# Design review: an antibody Fv against sirohydrochlorin cobaltochelatase

The target is sirohydrochlorin cobaltochelatase from Saccharolobus islandicus.

Target sequence: MLGVLLVLHGSKIPEWKDVGIKYAEYLSRYFNLVEFGFLEFNKPTLSEALSNLLAKGANKIVVVPLLFATGTHFKRDIPRLLGIDGDEKKIQYMGKEIEIIIADPLGFDEKIGEVLVKRVNETYNKNY

Starting Fv, numbered sequentially along each chain: VH: EVQLVQSGAEVKKPGSSVKVSCKASGGTFSDYAYSWVRQAPGQGLEWMGVIYAPNGYTNYAQKFQGRVTITADESTSTAYMELSSLRSEDTAVYYCARSGENSKTFESWGQGTLVTVSS VL: NFMLTQPHSVSESPGKTVTISCTRSSGEISSIFVQWYQQRPGSAPTTVIYEDDKRPSGVPDRFSGSIDSSSNSASLTISGLKTEDEADYYCQSYDFISKEPVFGGGTKLTVL

Computed backbone of the complex, before any changes:
């Protein structure tokens, strides 16, 4: 059973976490088991979110960062917070083997570029 | 072709329990989730809970937590809903509904089971 | 936790077009999928639209679904109305936070 774990950075600014939660809701249109977790500042933590997926019977986890780029800390921090070691993609949970794979961050994507263009046009048309 | 066939109508006294069955045909039973949805006379649809047949995970609406138990028997392709401590307000048609593992849509519905709770 | 609000009733003449709305109380309609069910008197519900705008096999193409982000609503549109379309119609979605389905209150369609 596939579980999806959306990774959010977290923020002391509430509007940012609300946007992130909306993306988790969007993912839940396409996947049954979706949880989200924060790297810092907010709950649930990644460990808590992973535990929630496992309790619901997920045994294959795709971890999806809602982040634009990978940094050194990002590539180390997500595996460390999830309790996985380097190239190992498997953990044990209550006698069951669980597979975890971390997807790439968003990076550059033409779909994201299209949103940027839209924002420029909307703002220009509304104010000029 | 999917069919969900439910057990027959029941008349129950307050304080008792009822167990309704939902036998599935078509497709592989363990690929689906089975929800129970009730409808009181003249009222809308009210979700009670779900069982995910692949792993037996259950989730119950807060209103029914502690009174409802949903189970599944893969060997007979049958889901069950048991509601305890019945009250007159529990008089309703009880439907089972099936959804795919990755779908939030109730793609198939049973014919409904009338449960009447009267003294 | 959000609600889906439908009009209590709508009516229209045979051959005409009717639209039934389903408004999300909080959050974005565009971040959820909306389903529509038809329930004739004395019968179980049947799916007429799923995932906003898709029709199951056997549902006539005069049934259509749409999303309007500006009004934060989904709509079921039935064109070429027939007397057999008289039924209760329910929208349904899923609340990611509570992990529960959400049903609208239902709309009684009368074809006069």
């Amino acid at each position: 059973m596939l579980g999806v774990l959306l990774v959010l950075h977290g923020s002391k600014i509430p509007e940012w976490k609300d946007v992130g939660i909306k993306y988790a809701e969007y993912l839940s249109r396409y996947f049954n088991l979706v949880e989200f977790g924060f790297l810092e500042f907010n709950k649930p933590t990644l460990s808590e979110a992973l535990s929630n997926l496992l309790a619901k019977g997920a045994n294959k986890i795709v971890v999806v960062p809602l982040l634009f780029a990978t940094g050194t800390h990002f590539k180390r921090d997500i595996p460390r917070l999830l309790g996985i070691d380097g190239d190992e993609k498997k953990i044990q949970y209550m006698g069951k083997e669980i597979e975890i794979i971390i997807a790439d961050p968003l990076g550059f994507d033409e779909k994201i570029g299209e949103v940027l263009v839209k924002r420029v046009n909307e703002t220009y048309n509304k104010n000029y | 072709e999917v069919q969900l066939v439910q057990s027959g109508a029941e008349v129950k006294k307050p304080g008792s329990s009822v167990k309704v069955s939902c036998k599935a045909s078509g497709g592989t039973f363990s690929d689906y989730a089975y929800s129970w949805v009730r409808q009181a006379p003249g009222q809308g649809l009210e979700w009670m809970g779900v069982i995910y047949a692949p792993n037996g995970y259950t989730n119950y609406a807060q209103k029914f937590q502690g009174r409802v138990t949903i189970t599944a028997d893969e060997s007979t392709s049958t889901a069950y809903m048991e509601l305890s401590s019945l009250r007159s307000e529990d008089t309703a048609v009880y439907y089972c509904a099936r959804s795919g593992e990755n779908s939030k849509t109730f793609e198939s519905w049973g014919q409904g089971t009338l449960v009447t709770v009267s003294s | 936790n959000f609600m889906l609000t439908q009009p209590h009733s709508v009516s229209e003449s045979p051959g005409k077009t009717v639209t039934i709305s389903c408004t999300r109380s909080s959050g974005e309609i565009s971040s959820i999928f909306v389903q529509w069910y038809q329930q004739r008197p004395g019968s179980a519900p049947t799916t007429v639209i799923y995932e906003d705008d898709k029709r199951p096999s056997g549902v006539p193409d005069r049934f259509s679904g749409s999303i309007d982000s500006s009004s934060n609503s989904a709509s079921l549109t039935i064109s070429g109305l027939k007397t057999e379309d008289e039924a209760d119609y329910y929208c349904q979605s899923y609340d990611f936070i509570s992990k529960e389905p959400v049903f609208g209150g239902g709309t009684k369609l009368t074809v006069l």

All structures and outcomes here are computed predictions, and none has been tested by experiment.

## Candidate 1

Heavy-chain N102Y comes with light-chain S31E, I32Q and F33L. N102 grazes target R29, Y30 and N32. S31 hydrogen-bonds to target E25, I32 rests against that same residue, and F33 lies on target R29 and Y30.

The set is predicted to be harmful, so the starting design stays. No reliable pose emerges. A glutamate beside target E25 could be repelled, but no swap is isolated.

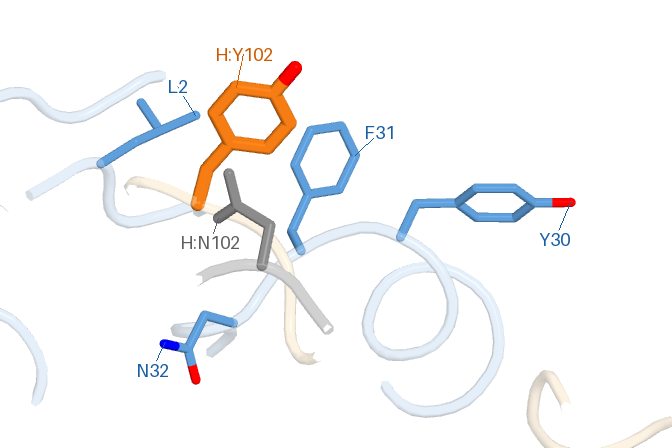
Heavy-chain N102Y near target Y30, F31 and N32, with the old side chain gray, the new one orange and target residues blue. These views use one predicted model apiece and draw its polar contacts as dashes; the text goes by what most predictions agree on, which may be fewer bonds.

## Candidate 2

The swaps are heavy-chain N55S and light-chain I97L. N55, in CDR-H2, touches target M1 and hydrogen-bonds to the backbone of target K56. I97, in CDR-L3, only brushes target I21.

The pair is predicted to be harmless but no improvement, and is not kept. S55 bonds to the backbones of target A55 and K56, and L97 settles against target I21. Losses elsewhere, including the salt bridge from light-chain E28 to target K22, may offset these gains.

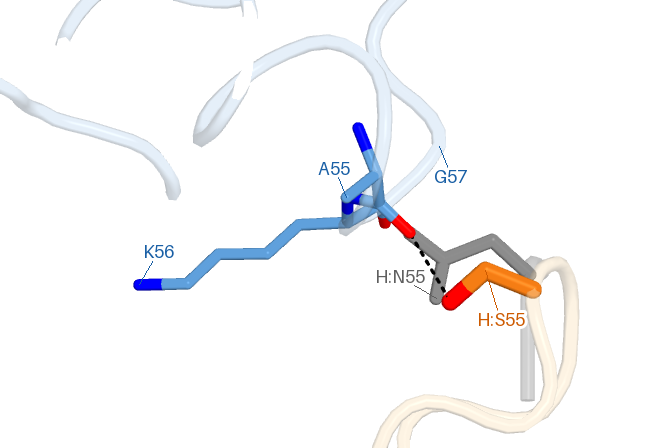
Heavy-chain N55S near target A55, K56 and G57, with the old binder overlaid on the new pose.

## Candidate 3

Light-chain F96L and K99D both alter CDR-L3. F96 spans target helix residues A24, E25 and S28 and strand residues V34 and F36. K99 bonds to the backbone of target V34 and pairs with target E35, but sits near the like-charged target K56.

Affinity is expected to stay about level, and neither swap is kept. The pose shifts, and L96 reaches only target A24 and E25. D99 pairs with target K56 while facing target E35, apparently trading one charge conflict for another.

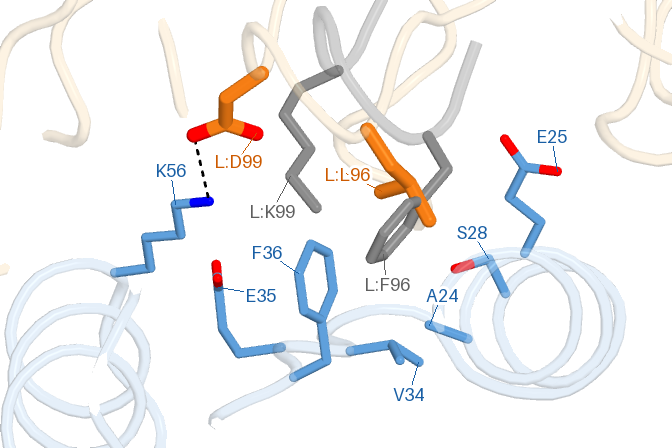
Light-chain F96L and K99D among target A24, E25, V34, E35, F36 and K56.

## Candidate 4

The light chain takes E28D, F96L and P101Y. E28, in CDR-L1, forms a salt bridge with target K22, F96 spans the target helix and strand, and P101 has no lasting contact.

This candidate slightly outperforms the start in silico and becomes the best design so far. D28 keeps the salt bridge, L96 touches target A24, E25, V34 and F36, and Y101 stays off the target. Light-chain I97 gains target F36, while light-chain K99 loses its backbone bond. Leucine seems sufficient for this patch, though the small gain belongs to the set.

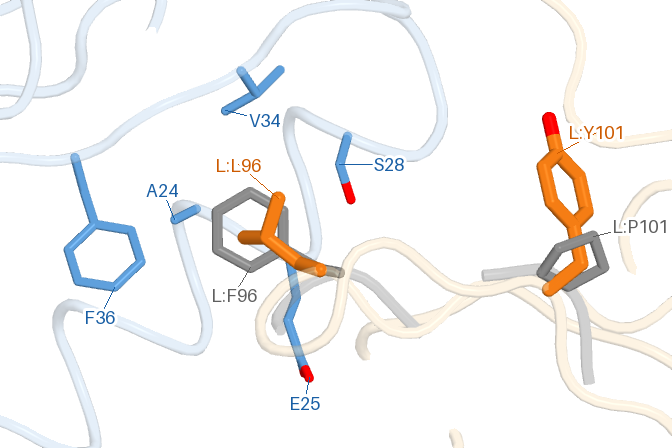
Light-chain F96L and P101Y with target A24, E25, S28, V34 and F36.

## Candidate 5

Heavy-chain N55S is paired with light-chain S31T. N55 contacts target M1 and the K56 backbone, and S31, in CDR-L1, hydrogen-bonds to target E25.

The result is expected to be a far weaker binder and is dropped. It has no dependable pose, so contacts cannot explain why such mild swaps cost so much.

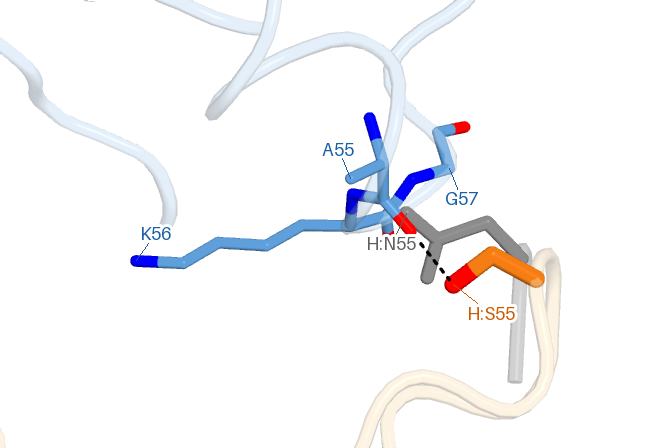
Heavy-chain N55S beside target A55, K56 and G57, with the old binder superimposed on the new pose.

## Candidate 6

Heavy-chain N55S, N102G and T105P join light-chain E100Y. N55 meets target M1 and K56, and N102 skims target R29 through N32. T105 and E100 make no steady contact.

The combination underperforms badly in silico, leaving candidate 4 in place. Its pose is unresolved. Adding both a flexible glycine and a rigid proline might reshape CDR-H3.

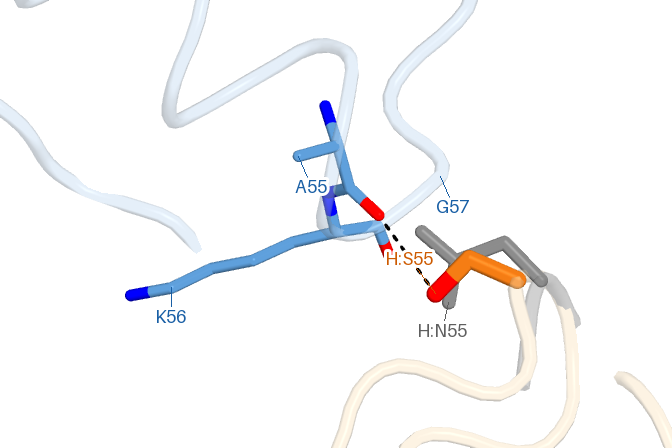
Heavy-chain N55S and target A55, K56 and G57, with the old binder placed on the new pose.

## Candidate 7

Heavy-chain N55S and E101F accompany light-chain S31T and K99D. N55 bonds to the backbone of target K56, and E101, in CDR-H3, has a backbone hydrogen bond with target N32. S31 bonds to target E25, and K99 lies between target E35 and K56.

Together they are expected to enhance affinity, and all four are carried forward. F101 lies against target N32. T31 keeps the bond to target E25 and adds contact with target K22. D99 pairs with target K56, which heavy-chain S55 and Y52 now also touch, while heavy-chain Y57 reaches target A55.

Candidate 5 has the same parent and lacks only E101F and K99D, so one or both make the difference, perhaps through a closer fit around target N32 and K56.

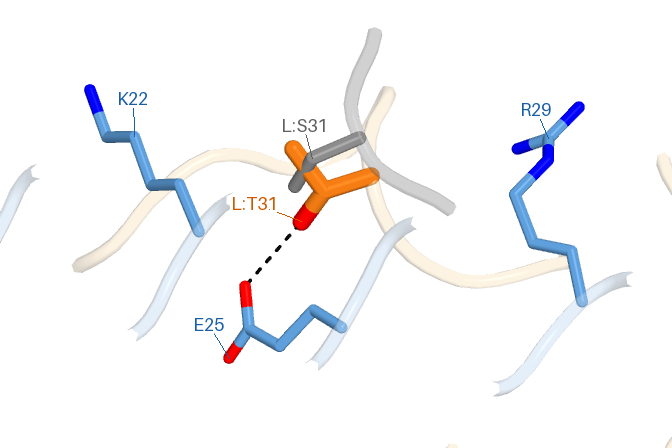
Light-chain S31T with target K22, E25 and R29.

## Candidate 8

Heavy-chain N102V comes with light-chain I32D and D52W. N102 now has a backbone hydrogen bond with target N32, I32 leans on target E25, and D52, in CDR-L2, forms a salt bridge with target R29.

These swaps are predicted to be very harmful and are discarded. No trustworthy pose remains. Placing an acid by target E25 and a bulky ring by target R29 are both plausible causes.

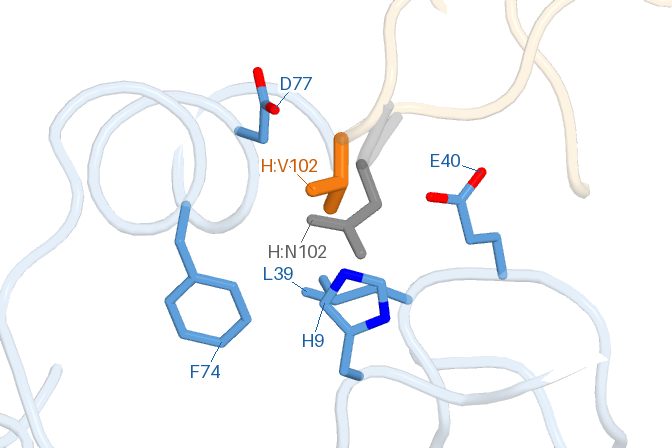
Heavy-chain N102V with target H9, L39, E40, F74 and D77, the old binder overlaid on the new pose.

## Candidate 9

The swaps are heavy-chain P54V and light-chain D53S. P54, in CDR-H2, just reaches target M1, and D53, in CDR-L2, has no stable contact.

A stronger binder is expected, and it becomes the best design so far. V54 only brushes target M1 and K56, and S53 stays off the target. However, heavy-chain S55 gains a bond to the backbone of target A55, and heavy-chain F101 meets target M1. Removing proline may let the loop settle, though the lost charge could also matter.

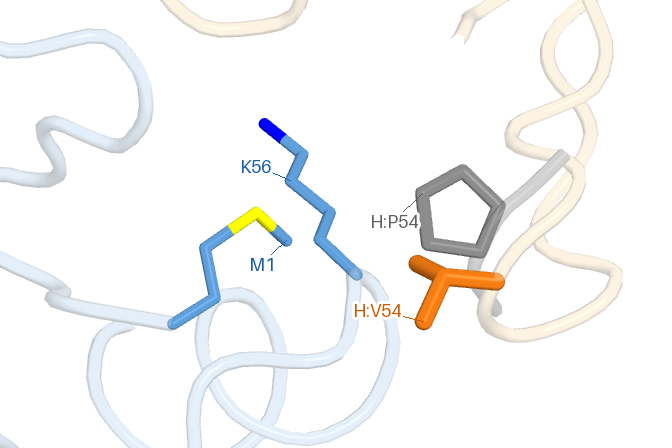
Heavy-chain P54V beside target M1 and K56.

## Candidate 10

Heavy-chain N102G is combined with light-chain E100Y. N102 makes its backbone bond with target N32, while E100, in CDR-L3, has no persistent contact.

The pair is predicted to be helpful, and both are kept. G102 preserves the bond, which needs no side chain, and Y100 makes no steady contact. Light-chain D52 loses its salt bridge to target R29, so the contacts do not explain the gain. Both swaps also appear in candidate 6, suggesting that T105P or the different background matters there.

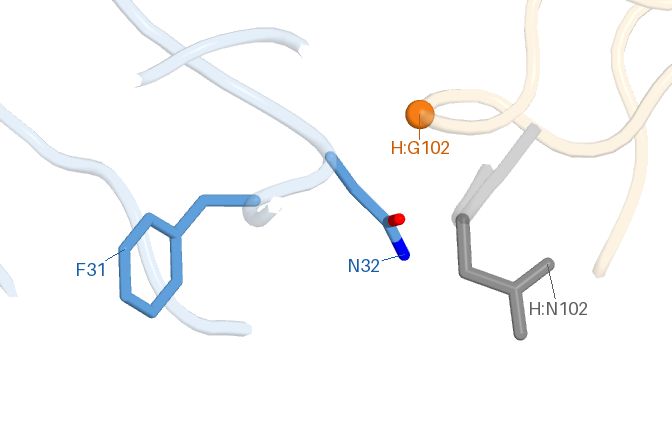
Heavy-chain N102G next to target F31 and N32.

## Candidate 11

The heavy chain takes S30N in CDR-H1 and E107D in CDR-H3. Neither original residue steadily touches the target.

In silico the candidate performs about the same, so candidate 10 stays. The new residues also lack steady contacts, and an added touch between heavy-chain F101 and target L33 brings no evident benefit.

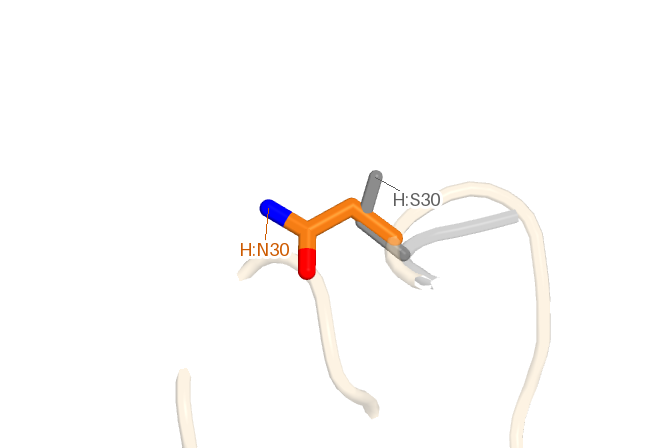
Heavy-chain S30N, with no target residue near enough to draw.

## Candidate 12

Heavy-chain V54P and G102N and light-chain T31S and L96F all restore starting residues. V54 touches target M1, G102 bonds with target N32, T31 contacts target K22 and E25, and L96 covers target A24, E25 and F36.

The reversions are expected to reduce affinity sharply and are rejected. F96 covers more of the target, and heavy-chain S103 picks up target N32. Yet N102 loses the backbone bond, S31 loses target K22, heavy-chain F101 leaves target N32, and heavy-chain S55 and Y57 release target A55. Those contacts may matter more than the ring's wider reach.

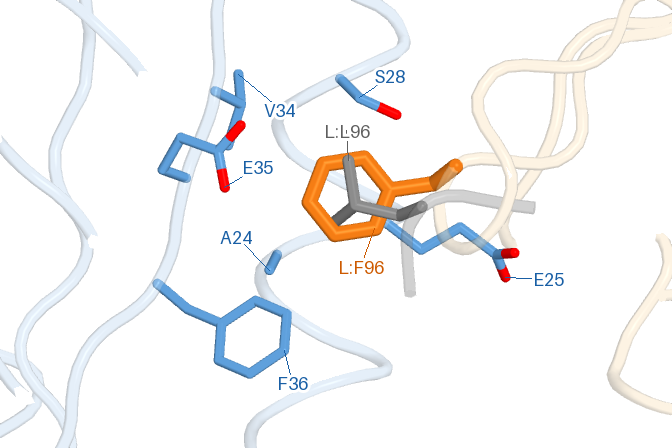
Light-chain L96F against target A24, E25, S28, V34 and F36.

## Candidate 13

Heavy-chain S55G and G102N come with light-chain D99Y. S55 bonds to the backbones of target A55 and K56, G102 bonds with target N32, and D99 pairs with target K56 near target E35.

This is expected to be a much weaker binder than the best design so far, and is set aside. No pose is convincing. Stripping two partners from target K56 at once is a possible cause.

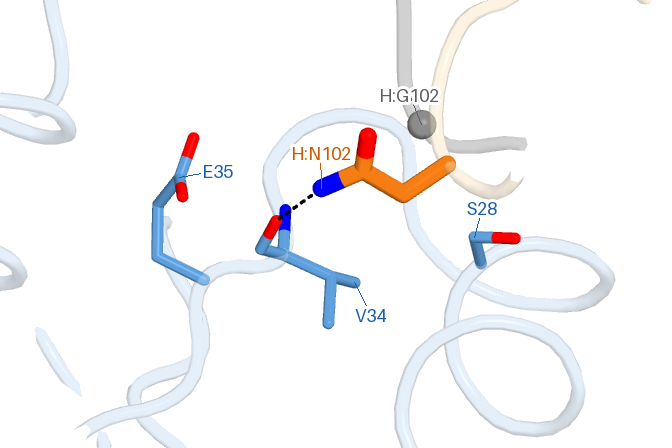
Heavy-chain G102N with target S28, V34 and E35, the old binder superimposed on the new pose.

## Candidate 14

Heavy-chain Y34F, in CDR-H1, is paired with heavy-chain E107D. Neither old residue has a lasting target contact.

The pair underperforms in silico and is not kept. Both positions remain off the target, but heavy-chain F101 trades its packing against target N32 for a backbone bond and contacts with target L33 and K56. Light-chain I97 loses target I21. Because E107D is tolerated in candidate 11, suspicion falls on Y34F, whose lost hydroxyl may support the loops.

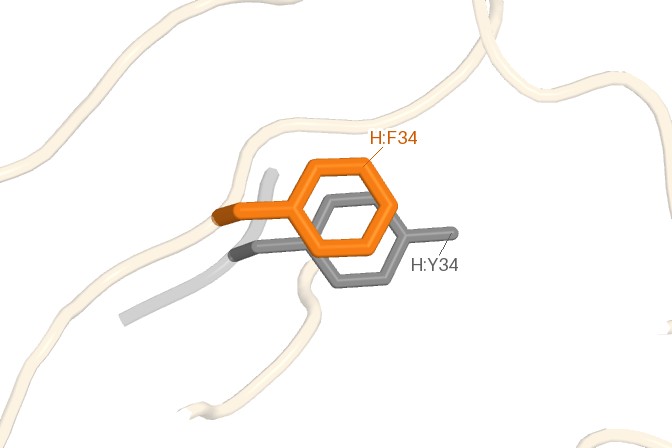
Heavy-chain Y34F, with no target residue within drawing range.

## What the predictions favor

Candidate 10 is the overall best. It far outperforms the start in silico, though its modelled interface is only moderately confident. It carries heavy-chain P54V, N55S, E101F and N102G, and light-chain E28D, S31T, D53S, F96L, K99D, E100Y and P101Y.

Final design: VH: EVQLVQSGAEVKKPGSSVKVSCKASGGTFSDYAYSWVRQAPGQGLEWMGVIYAVSGYTNYAQKFQGRVTITADESTSTAYMELSSLRSEDTAVYYCARSGFGSKTFESWGQGTLVTVSS VL: NFMLTQPHSVSESPGKTVTISCTRSSGDISTIFVQWYQQRPGSAPTTVIYEDSKRPSGVPDRFSGSIDSSSNSASLTISGLKTEDEADYYCQSYDLISDYYVFGGGTKLTVL

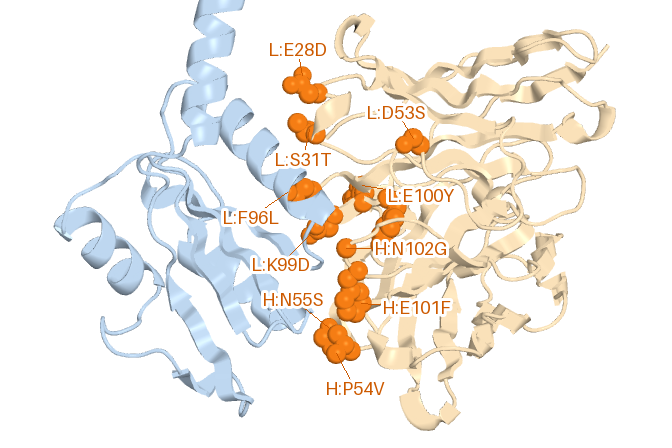
The final complex, with the target pale blue, the binder pale orange and side chains that differ from the start as orange spheres.

Along the target helix from I21 to R29, the predictions favor mixed chemistry from the light chain. Target E25 takes a positive partner at light-chain 24, a small hydroxyl at 31 and a hydrophobic neighbor at 32. Light-chain D28 lies against target K22, and aromatic F33 covers target R29. Aliphatic side chains at light-chain 96 and 97 link the helix to target F36, with no ring needed.

Around target A55 and K56, they favor tyrosines at heavy-chain 52 and 57, a small hydrogen-bond donor at heavy-chain 55, and an acid at light-chain 99, despite nearby target E35. At target M1 and N32, they favor heavy-chain valine at 54, an aromatic at 101 and glycine at 102.

The predictions disfavor sets that put acids at light-chain 31 or 32, remove the polar partners of target K56, add proline at heavy-chain 105 or drop the hydroxyl at heavy-chain 34. Every preference comes from grouped swaps, and the same swap can fare very differently in other company, so the favored residues are best carried together.